Mutating a minibinder against a Queuovirinae tail assembly chaperone

Our target was a tail assembly chaperone from unclassified Queuovirinae, possibly a single domain of it.

Target sequence: MTSKISFKQFKTRDLVASRPTVKIPIYILGVGALENQYLEIVSQYDDKYRQAQAQFWVDCAEMSFGDLKDKEKDELQLRLRAKQMASLVVGWTFEEECNLENATEFLYQNPNMFDAVNVSAAKDEDFFGLRLEGSQKESDS

Starting binder: MEEAKEKAMKLSKKELKDLAEFVKSMIDEVEKLIKETGGNEAFKLTKEEQEEYYNFYLDLIEEKENQ

Structure prediction before any mutation:
Amino acid sequence: MTSKISFKQFKTRDLVASRPTVKIPIYILGVGALENQYLEIVSQYDDKYRQAQAQFWVDCAEMSFGDLKDKEKDELQLRLRAKQMASLVVGWTFEEECNLENATEFLYQNPNMFDAVNVSAAKDEDFFGLRLEGSQKESDS
Amino acid sequence: MEEAKEKAMKLSKKELKDLAEFVKSMIDEVEKLIKETGGNEAFKLTKEEQEEYYNFYLDLIEEKENQ
């Protein structure tokens, strides 16, 4: 008898649609970790993030880079990417409203936090964790 | 991605060259991050996406040069 599993039990799209979040501690270069301060983010599979990824490329095709100086091009690149990344941020502990504009500015100004959001959104296990029920049941077999 | 590529197809050769250069600078930055992190998967996926668009723009530039 071969032991096979059914794919029908695996409905990750439903989990993604529930928009699970993780809390990312806030660390500010030159200041350090902020006590009891965090961003709340969704995973890289979130529909709004996927839409922001597509919109980023539409925006690039609509931009005029004309006679922008190198510094202006660098700033534009960083701001467009920060806007895309800010779509992952759904909550935070700052006093300002958590919205796309404020999150974009925060991630633009704080490159280490931009990187932290990017890396953390890709850690699938933090959002969709493994159920250990099967290993608990089989532990002495 | 279809919408972005349709818009890009309407750009002039100069506009496409400027756009490709912009994307190339992004690829260069993410390559540094990949090296610094020992191959972080999030940055590798970002690079793959950027390369898809970069190569698409280069193809369009080549088409306009052959017109």

Every structure and every effect on binding described here came from computation, not from an experiment.

1. We began with Ala8Tyr/Phe22Val, taking the starting binder as the baseline. Ala8, in helix 1, grazed target Ala61, while Phe22, in helix 2, lay against target Cys60, Phe65, Gln77 and Leu80. The modelled interface deteriorated sharply, and no reliable pose emerged. Valine may have left a hydrophobic gap, or tyrosine may have crowded the target, but the two effects could not be separated.

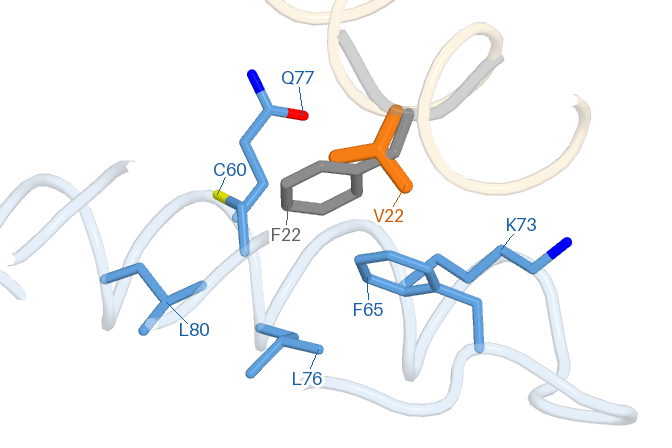
Phe22Val is overlaid on the baseline pose, with the old side chain gray, the new one orange, and target residues including Cys60, Phe65, Gln77 and Leu80 blue. In every panel, a dashed line is a polar contact in that particular model; only those that persist from model to model count as bonds in the text.

2. Next came Leu11Ile, at a binder loop residue that only brushed target Ala61. Predicted affinity was far lower. The binder could not be placed with confidence, and so light a contact did not explain so large a loss.

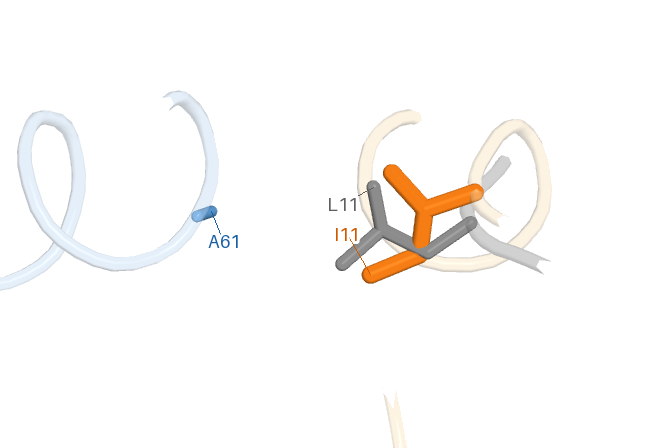
Leu11Ile is laid onto the baseline pose beside target Ala61.

3. In Ala4Ile/Phe43Gln, the helix 1 alanine had rested on target Trp57 and Val58, and the helix 3 phenylalanine on target Asn118 and Val119. The modelled interaction got weaker. Ile4 kept the same partners, but Gln43 now met target Ala122 and the pose shifted. Binder Glu3 and Lys7 left target Val58, while contacts formed elsewhere, including binder Leu33 with target Asn118. Either added bulk or the missing aromatic ring could have been responsible.

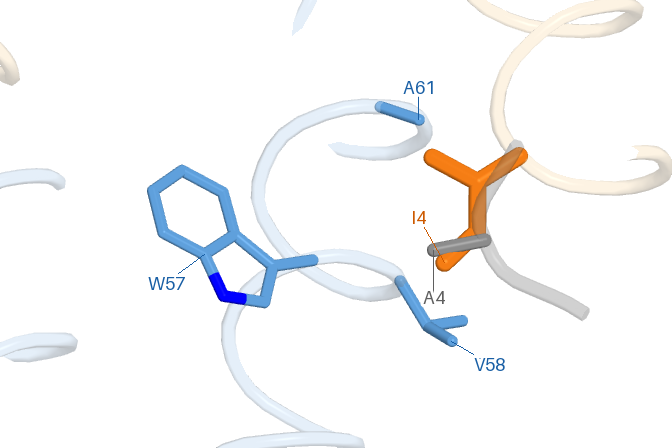
Ala4Ile is shown with target Trp57, Val58 and Ala61.

4. Leu19Val shortened a helix 2 side chain that sat against target Cys60 and Phe65. The predicted effect was strongly negative, with no dependable model of the complex. Valine is hydrophobic too, so the likely problem was its shorter reach or its poorer fit in a helix.

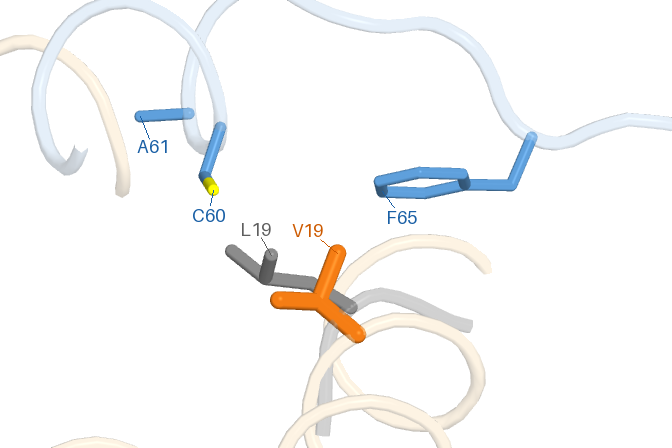
Leu19Val is superimposed on the baseline pose near target Cys60, Ala61 and Phe65.

5. Ala4Ile then appeared alone, again replacing the alanine against target Trp57 and Val58. Predicted affinity was lower. Ile4 still touched both, but despite some new contacts elsewhere, binder Glu3 lost target Val58 and binder Phe43 lost target Val119. This mutation was thus unfavorable by itself, perhaps because a larger, branched side chain kept helix 1 from settling closely.

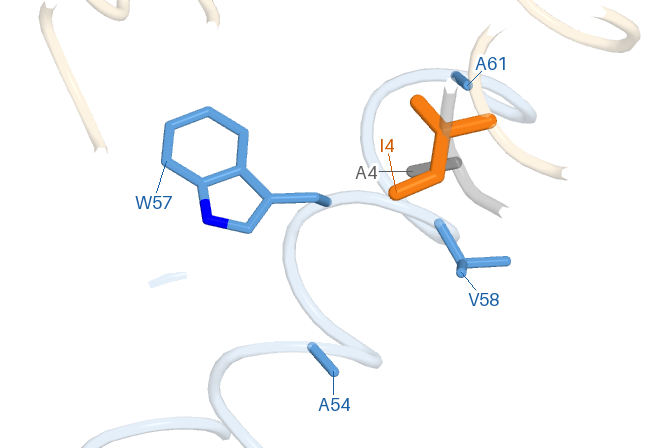
Ala4Ile appears among target Ala54, Trp57, Val58 and Ala61.

6. Asn40Gln/Gln50Asp changed a loop residue that skimmed target Val119 and a helix 3 residue lying on target Trp57. The modelled interaction was about as strong as before. Gln40 settled against Val119, and Asp50 kept Trp57 while forming a salt bridge with target Arg81. The cost of stripping water from those charges may have offset the gain. We stayed with the starting binder.

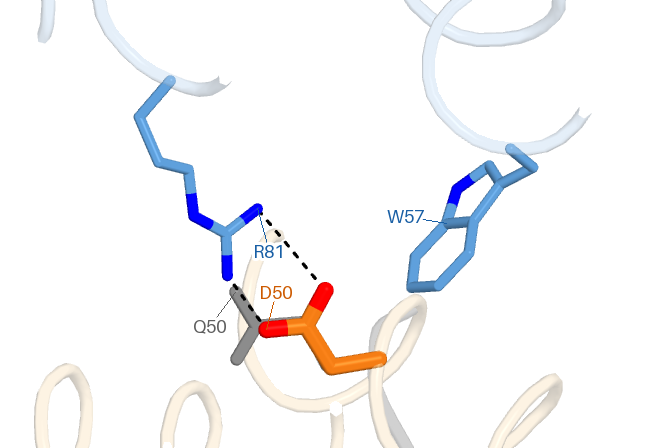
Gln50Asp is shown with target Trp57 and Arg81.

7. Thr46Gln replaced a helix 3 residue in faint contact with target Arg81 and Asn118. The modelled interface improved, and this mutant became the baseline. Gln46 itself only grazed target Tyr49, Gln53 and Asn118. Nearby, however, binder Asn40 gained a hydrogen bond to the backbone of target Ala122 and binder Ala42 met target Gln44, although binder Leu19 lost target Phe65. Glutamine suits a helix better than threonine, so the benefit may have come from how helix 3 was seated.

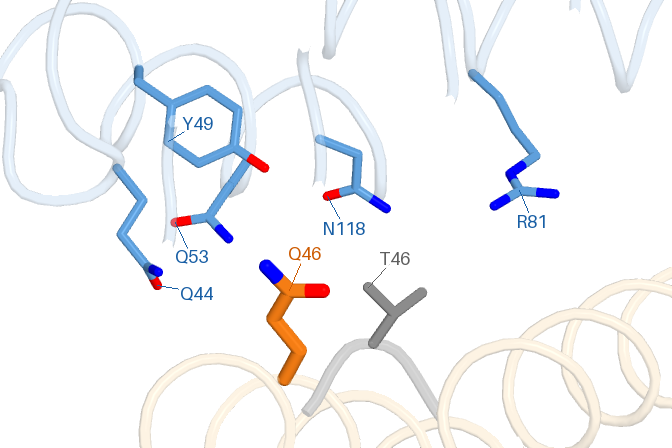
Thr46Gln is drawn with target Gln44, Tyr49, Gln53, Arg81 and Asn118.

8. With Gln46 carried forward, Glu15Asn altered a helix 2 residue that touched and hydrogen-bonded to target Ser64. The predicted effect was neutral. Asn15 stayed against Ser64 but bonded to the backbone of target Gly66, which looked like an even trade of polar contacts. The mutation was not kept.

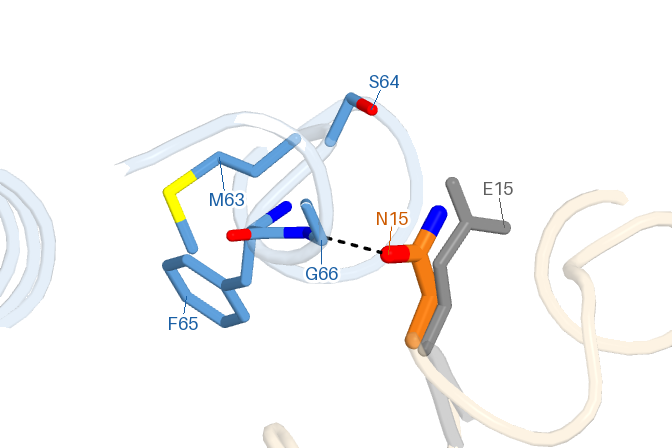
Glu15Asn appears beside target Met63, Ser64, Phe65 and Gly66.

9. Glu3Phe/Glu49Lys replaced two acidic residues. Glu3, in helix 1, lay on target Val58 near the like charge of target Glu62, and Glu49, in helix 3, leaned on target Trp57 and hydrogen-bonded to it. The modelled interaction got much weaker, leaving no trustworthy pose. Lysine cannot accept a hydrogen bond from tryptophan, and phenylalanine may have been too bulky, but neither mutation was tested alone.

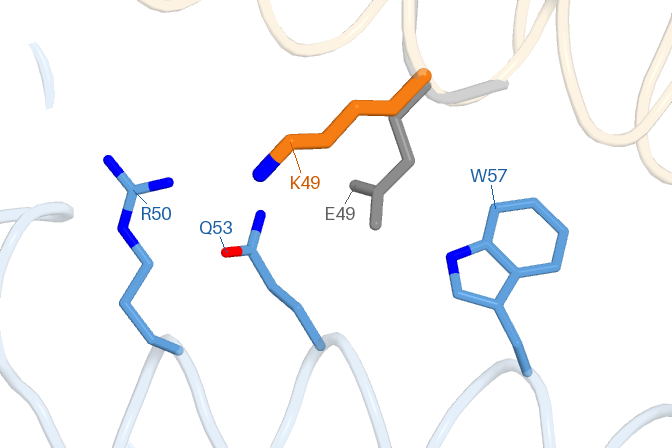
Glu49Lys is overlaid on the baseline pose with target Arg50, Gln53 and Trp57.

10. Ala4Val brought us back to the alanine facing target Trp57 and Val58. The predicted effect was negative. Val4 retained both neighbors, while target Trp57 gained a contact with binder Met26 and lost its hydrogen bond with binder Glu49. Together with the isoleucine result, this suggested a tight spot where branching close to the helix backbone fitted poorly.

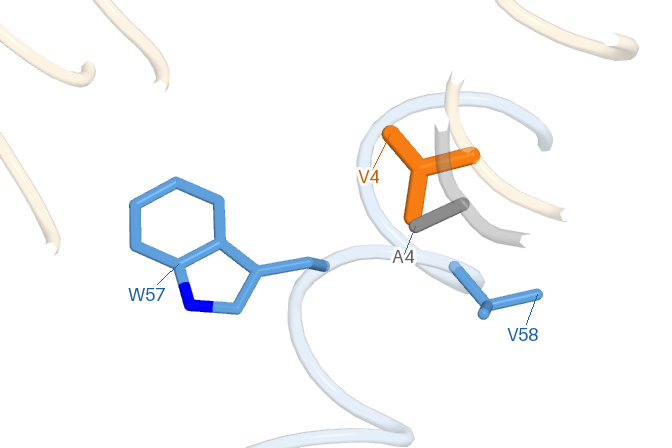
Ala4Val is shown against target Trp57 and Val58.

11. Both mutations in Ala42Val/Gln50Arg fell in helix 3, where Ala42 touched target Gln44 and Gln50 touched target Trp57. Predicted affinity was higher, and the pair joined Gln46 in the baseline. Val42 reached target Gln44, Tyr45 and Ala122, and binder Gln46 gained a hydrogen bond to that same Gln44. Arg50 stayed on Trp57, despite the like charge of target Arg81 nearby. Valine may have filled spare room, and arginine can lie favorably along an aromatic ring, but the credit could not be divided.

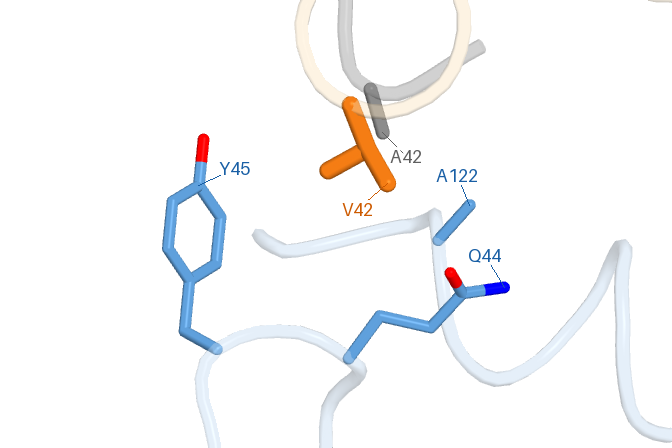
Ala42Val is drawn with target Gln44, Tyr45 and Ala122.

12. Asp18Ala removed a helix 2 carboxylate that contacted target Lys73 and formed a salt bridge with it. Predicted affinity hardly moved, so the baseline stood. Binder Ala18 and Phe22 now touched target Phe65, and binder Lys14 met target Gly66. Either this packing compensated, or the salt bridge had contributed little.

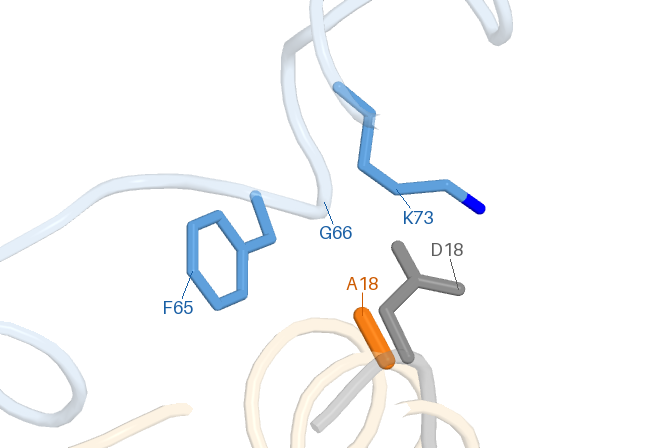
Asp18Ala appears with target Phe65, Gly66 and Lys73.

13. Glu15Asn/Glu48Ala followed. In this baseline, Glu15 only skimmed target Ser64, Phe65 and Gly66, and Glu48, in helix 3, had no lasting target contact. The modelled interface was neither better nor worse. Asn15 lay on Ser64 and bonded to the Gly66 backbone, Ala48 found no steady partner, and binder Glu49 lost its hydrogen bond to target Trp57. The gains and losses were possibly small or balanced.

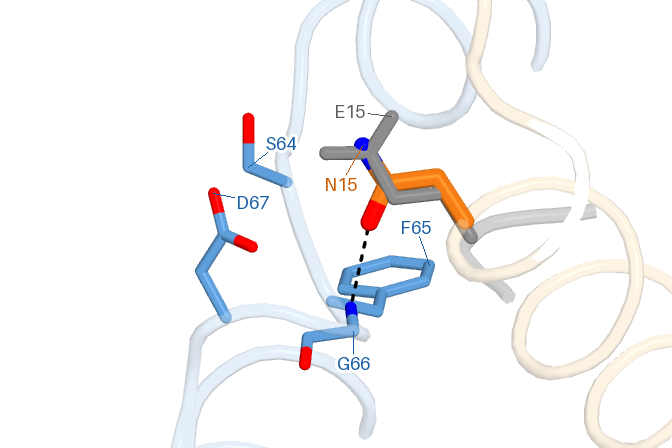
Glu15Asn is shown beside target Ser64, Phe65, Gly66 and Asp67.

14. Glu15Asn/Lys32Gln paired the mutation beside the target's Ser64 loop with one at a helix 2 lysine lacking any stable target contact. The predicted effect was negligible. Asn15 made the same loop contacts, and the bond from binder Glu49 to target Trp57 again disappeared. Gln32 remained unengaged, which probably explained why losing that charge was tolerated.

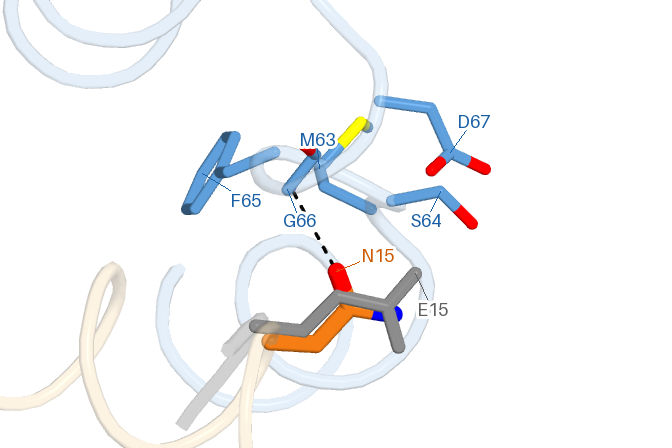
Glu15Asn is drawn with the target stretch from Met63 to Asp67.

15. Glu15Asn/Met26Leu changed the lightly engaged Glu15 along with a helix 2 methionine resting on target Phe56 and Arg81. The strength of the modelled interaction held roughly steady. Leu26 kept both partners, Asn15 bonded to the backbone of target Gly66, and binder Glu49 again lost its hydrogen bond. Leucine apparently supplied enough hydrophobic surface to stand in for methionine.

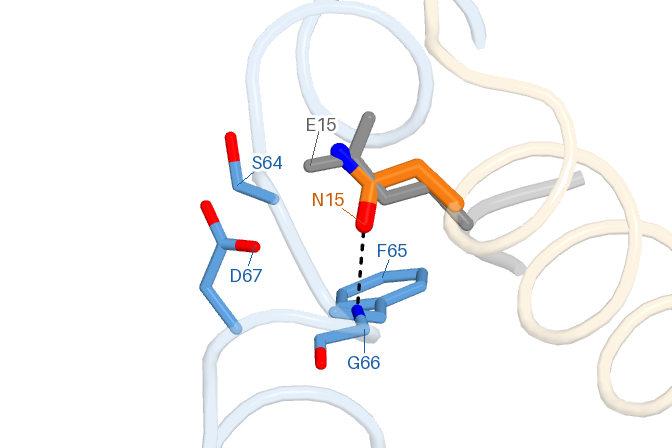
Glu15Asn appears near target Ser64, Phe65, Gly66 and Asp67.

16. Leu19Glu revisited the helix 2 leucine, which in this baseline lay against target Cys60 and Phe65. The modelled interface deteriorated severely, and no convincing pose was found. Burying a carboxylate on that nonpolar patch was probably costly. Since valine had also fared badly, the position seemed to need leucine's shape as well as its hydrophobicity.

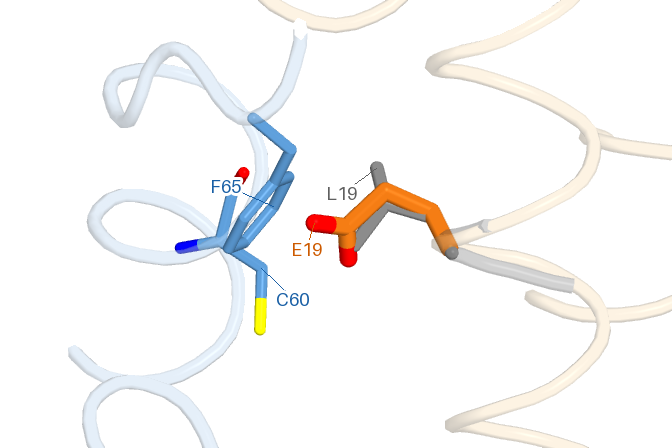
Leu19Glu is laid onto the baseline pose with target Cys60 and Phe65.

17. Glu15Asn/Phe56His combined the mutation at the edge of the target's Ser64 loop with one at the binder's own Phe56, a helix 3 residue without a persistent target contact. Predicted affinity stayed about level. His56 had no steady partner either. Asn15 repeated its loop contacts, binder Asp18 and Phe22 met target Phe65, and binder Glu49 lost its hydrogen bond. Binder position 56 appeared to lie outside the interface.

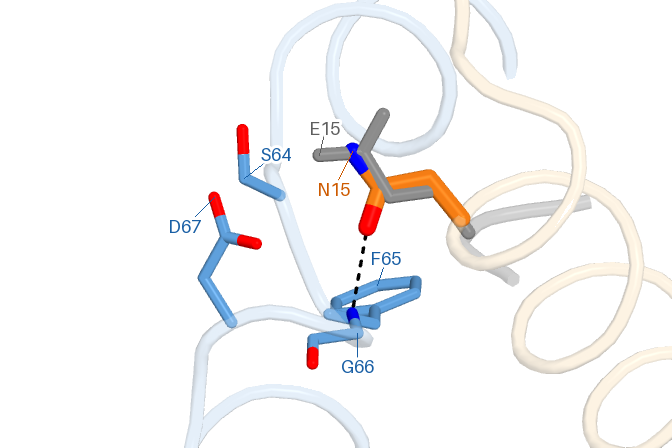
Glu15Asn is shown with target residues Ser64 through Asp67.

18. Lys13Leu/Glu15Asn altered two residues early in helix 2, where Lys13 had no regular target partner and Glu15 brushed target Ser64, Phe65 and Gly66. The modelled interaction was essentially unchanged in strength. Leu13 found nothing to rest on consistently, and Asn15 again bonded to the Gly66 backbone as binder Glu49 lost its bond to target Trp57. Added hydrophobicity presumably offered little without a surface to cover.

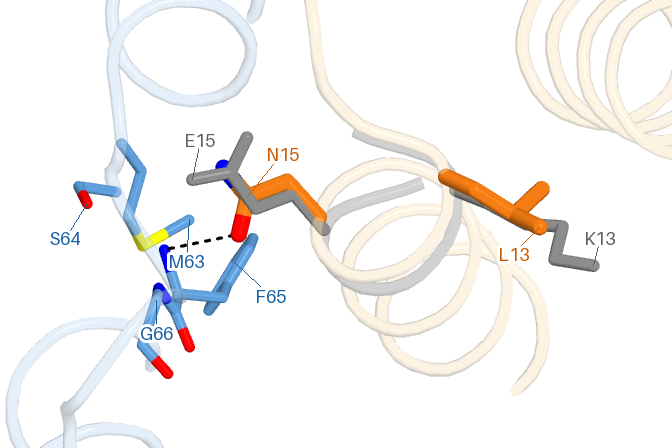
Lys13Leu/Glu15Asn is drawn with target Met63, Ser64, Phe65 and Gly66.

The best design overall was mutant 11, carrying Ala42Val/Thr46Gln/Gln50Arg. Its predicted affinity was far higher than that of the starting binder, and its interface was modelled with confidence.

Final binder: MEEAKEKAMKLSKKELKDLAEFVKSMIDEVEKLIKETGGNEVFKLQKEEREEYYNFYLDLIEEKENQ

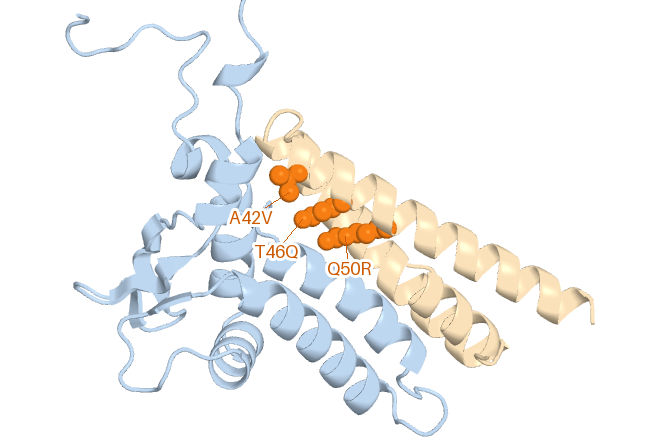
The final complex is shown with the target pale blue, the binder pale orange, and the side chains from Ala42Val/Thr46Gln/Gln50Arg as orange spheres.

So what did this target want? The predictions favored closely fitted hydrophobic packing around its Trp57 helix and the adjoining loop. That meant a small alanine at binder position 4, against target Trp57 and Val58, and leucines at binder positions 11 and 19, facing target Ala61, Cys60 and Phe65. Binder Phe22 and Met26 covered target Phe56 and Arg81, with leucine tolerated at position 26. Binder Val23, Glu49, Arg50 and Tyr53 surrounded target Trp57, although Val23 and Tyr53 were never varied.

In helix 3, the predictions favored glutamine at position 46, which ended up hydrogen-bonded to target Gln44, and valine at 42 together with arginine at 50. Individual polar contacts were a poor guide: mutants that gained or lost a salt bridge, or swapped hydrogen bonds, often left predicted affinity where it was.

The changes to avoid, by these predictions, were valine or isoleucine at binder position 4, isoleucine at 11, and a shorter or acidic side chain at 19. Ala8Tyr/Phe22Val and Glu3Phe/Glu49Lys were also strongly disfavored, though each was judged only as a pair.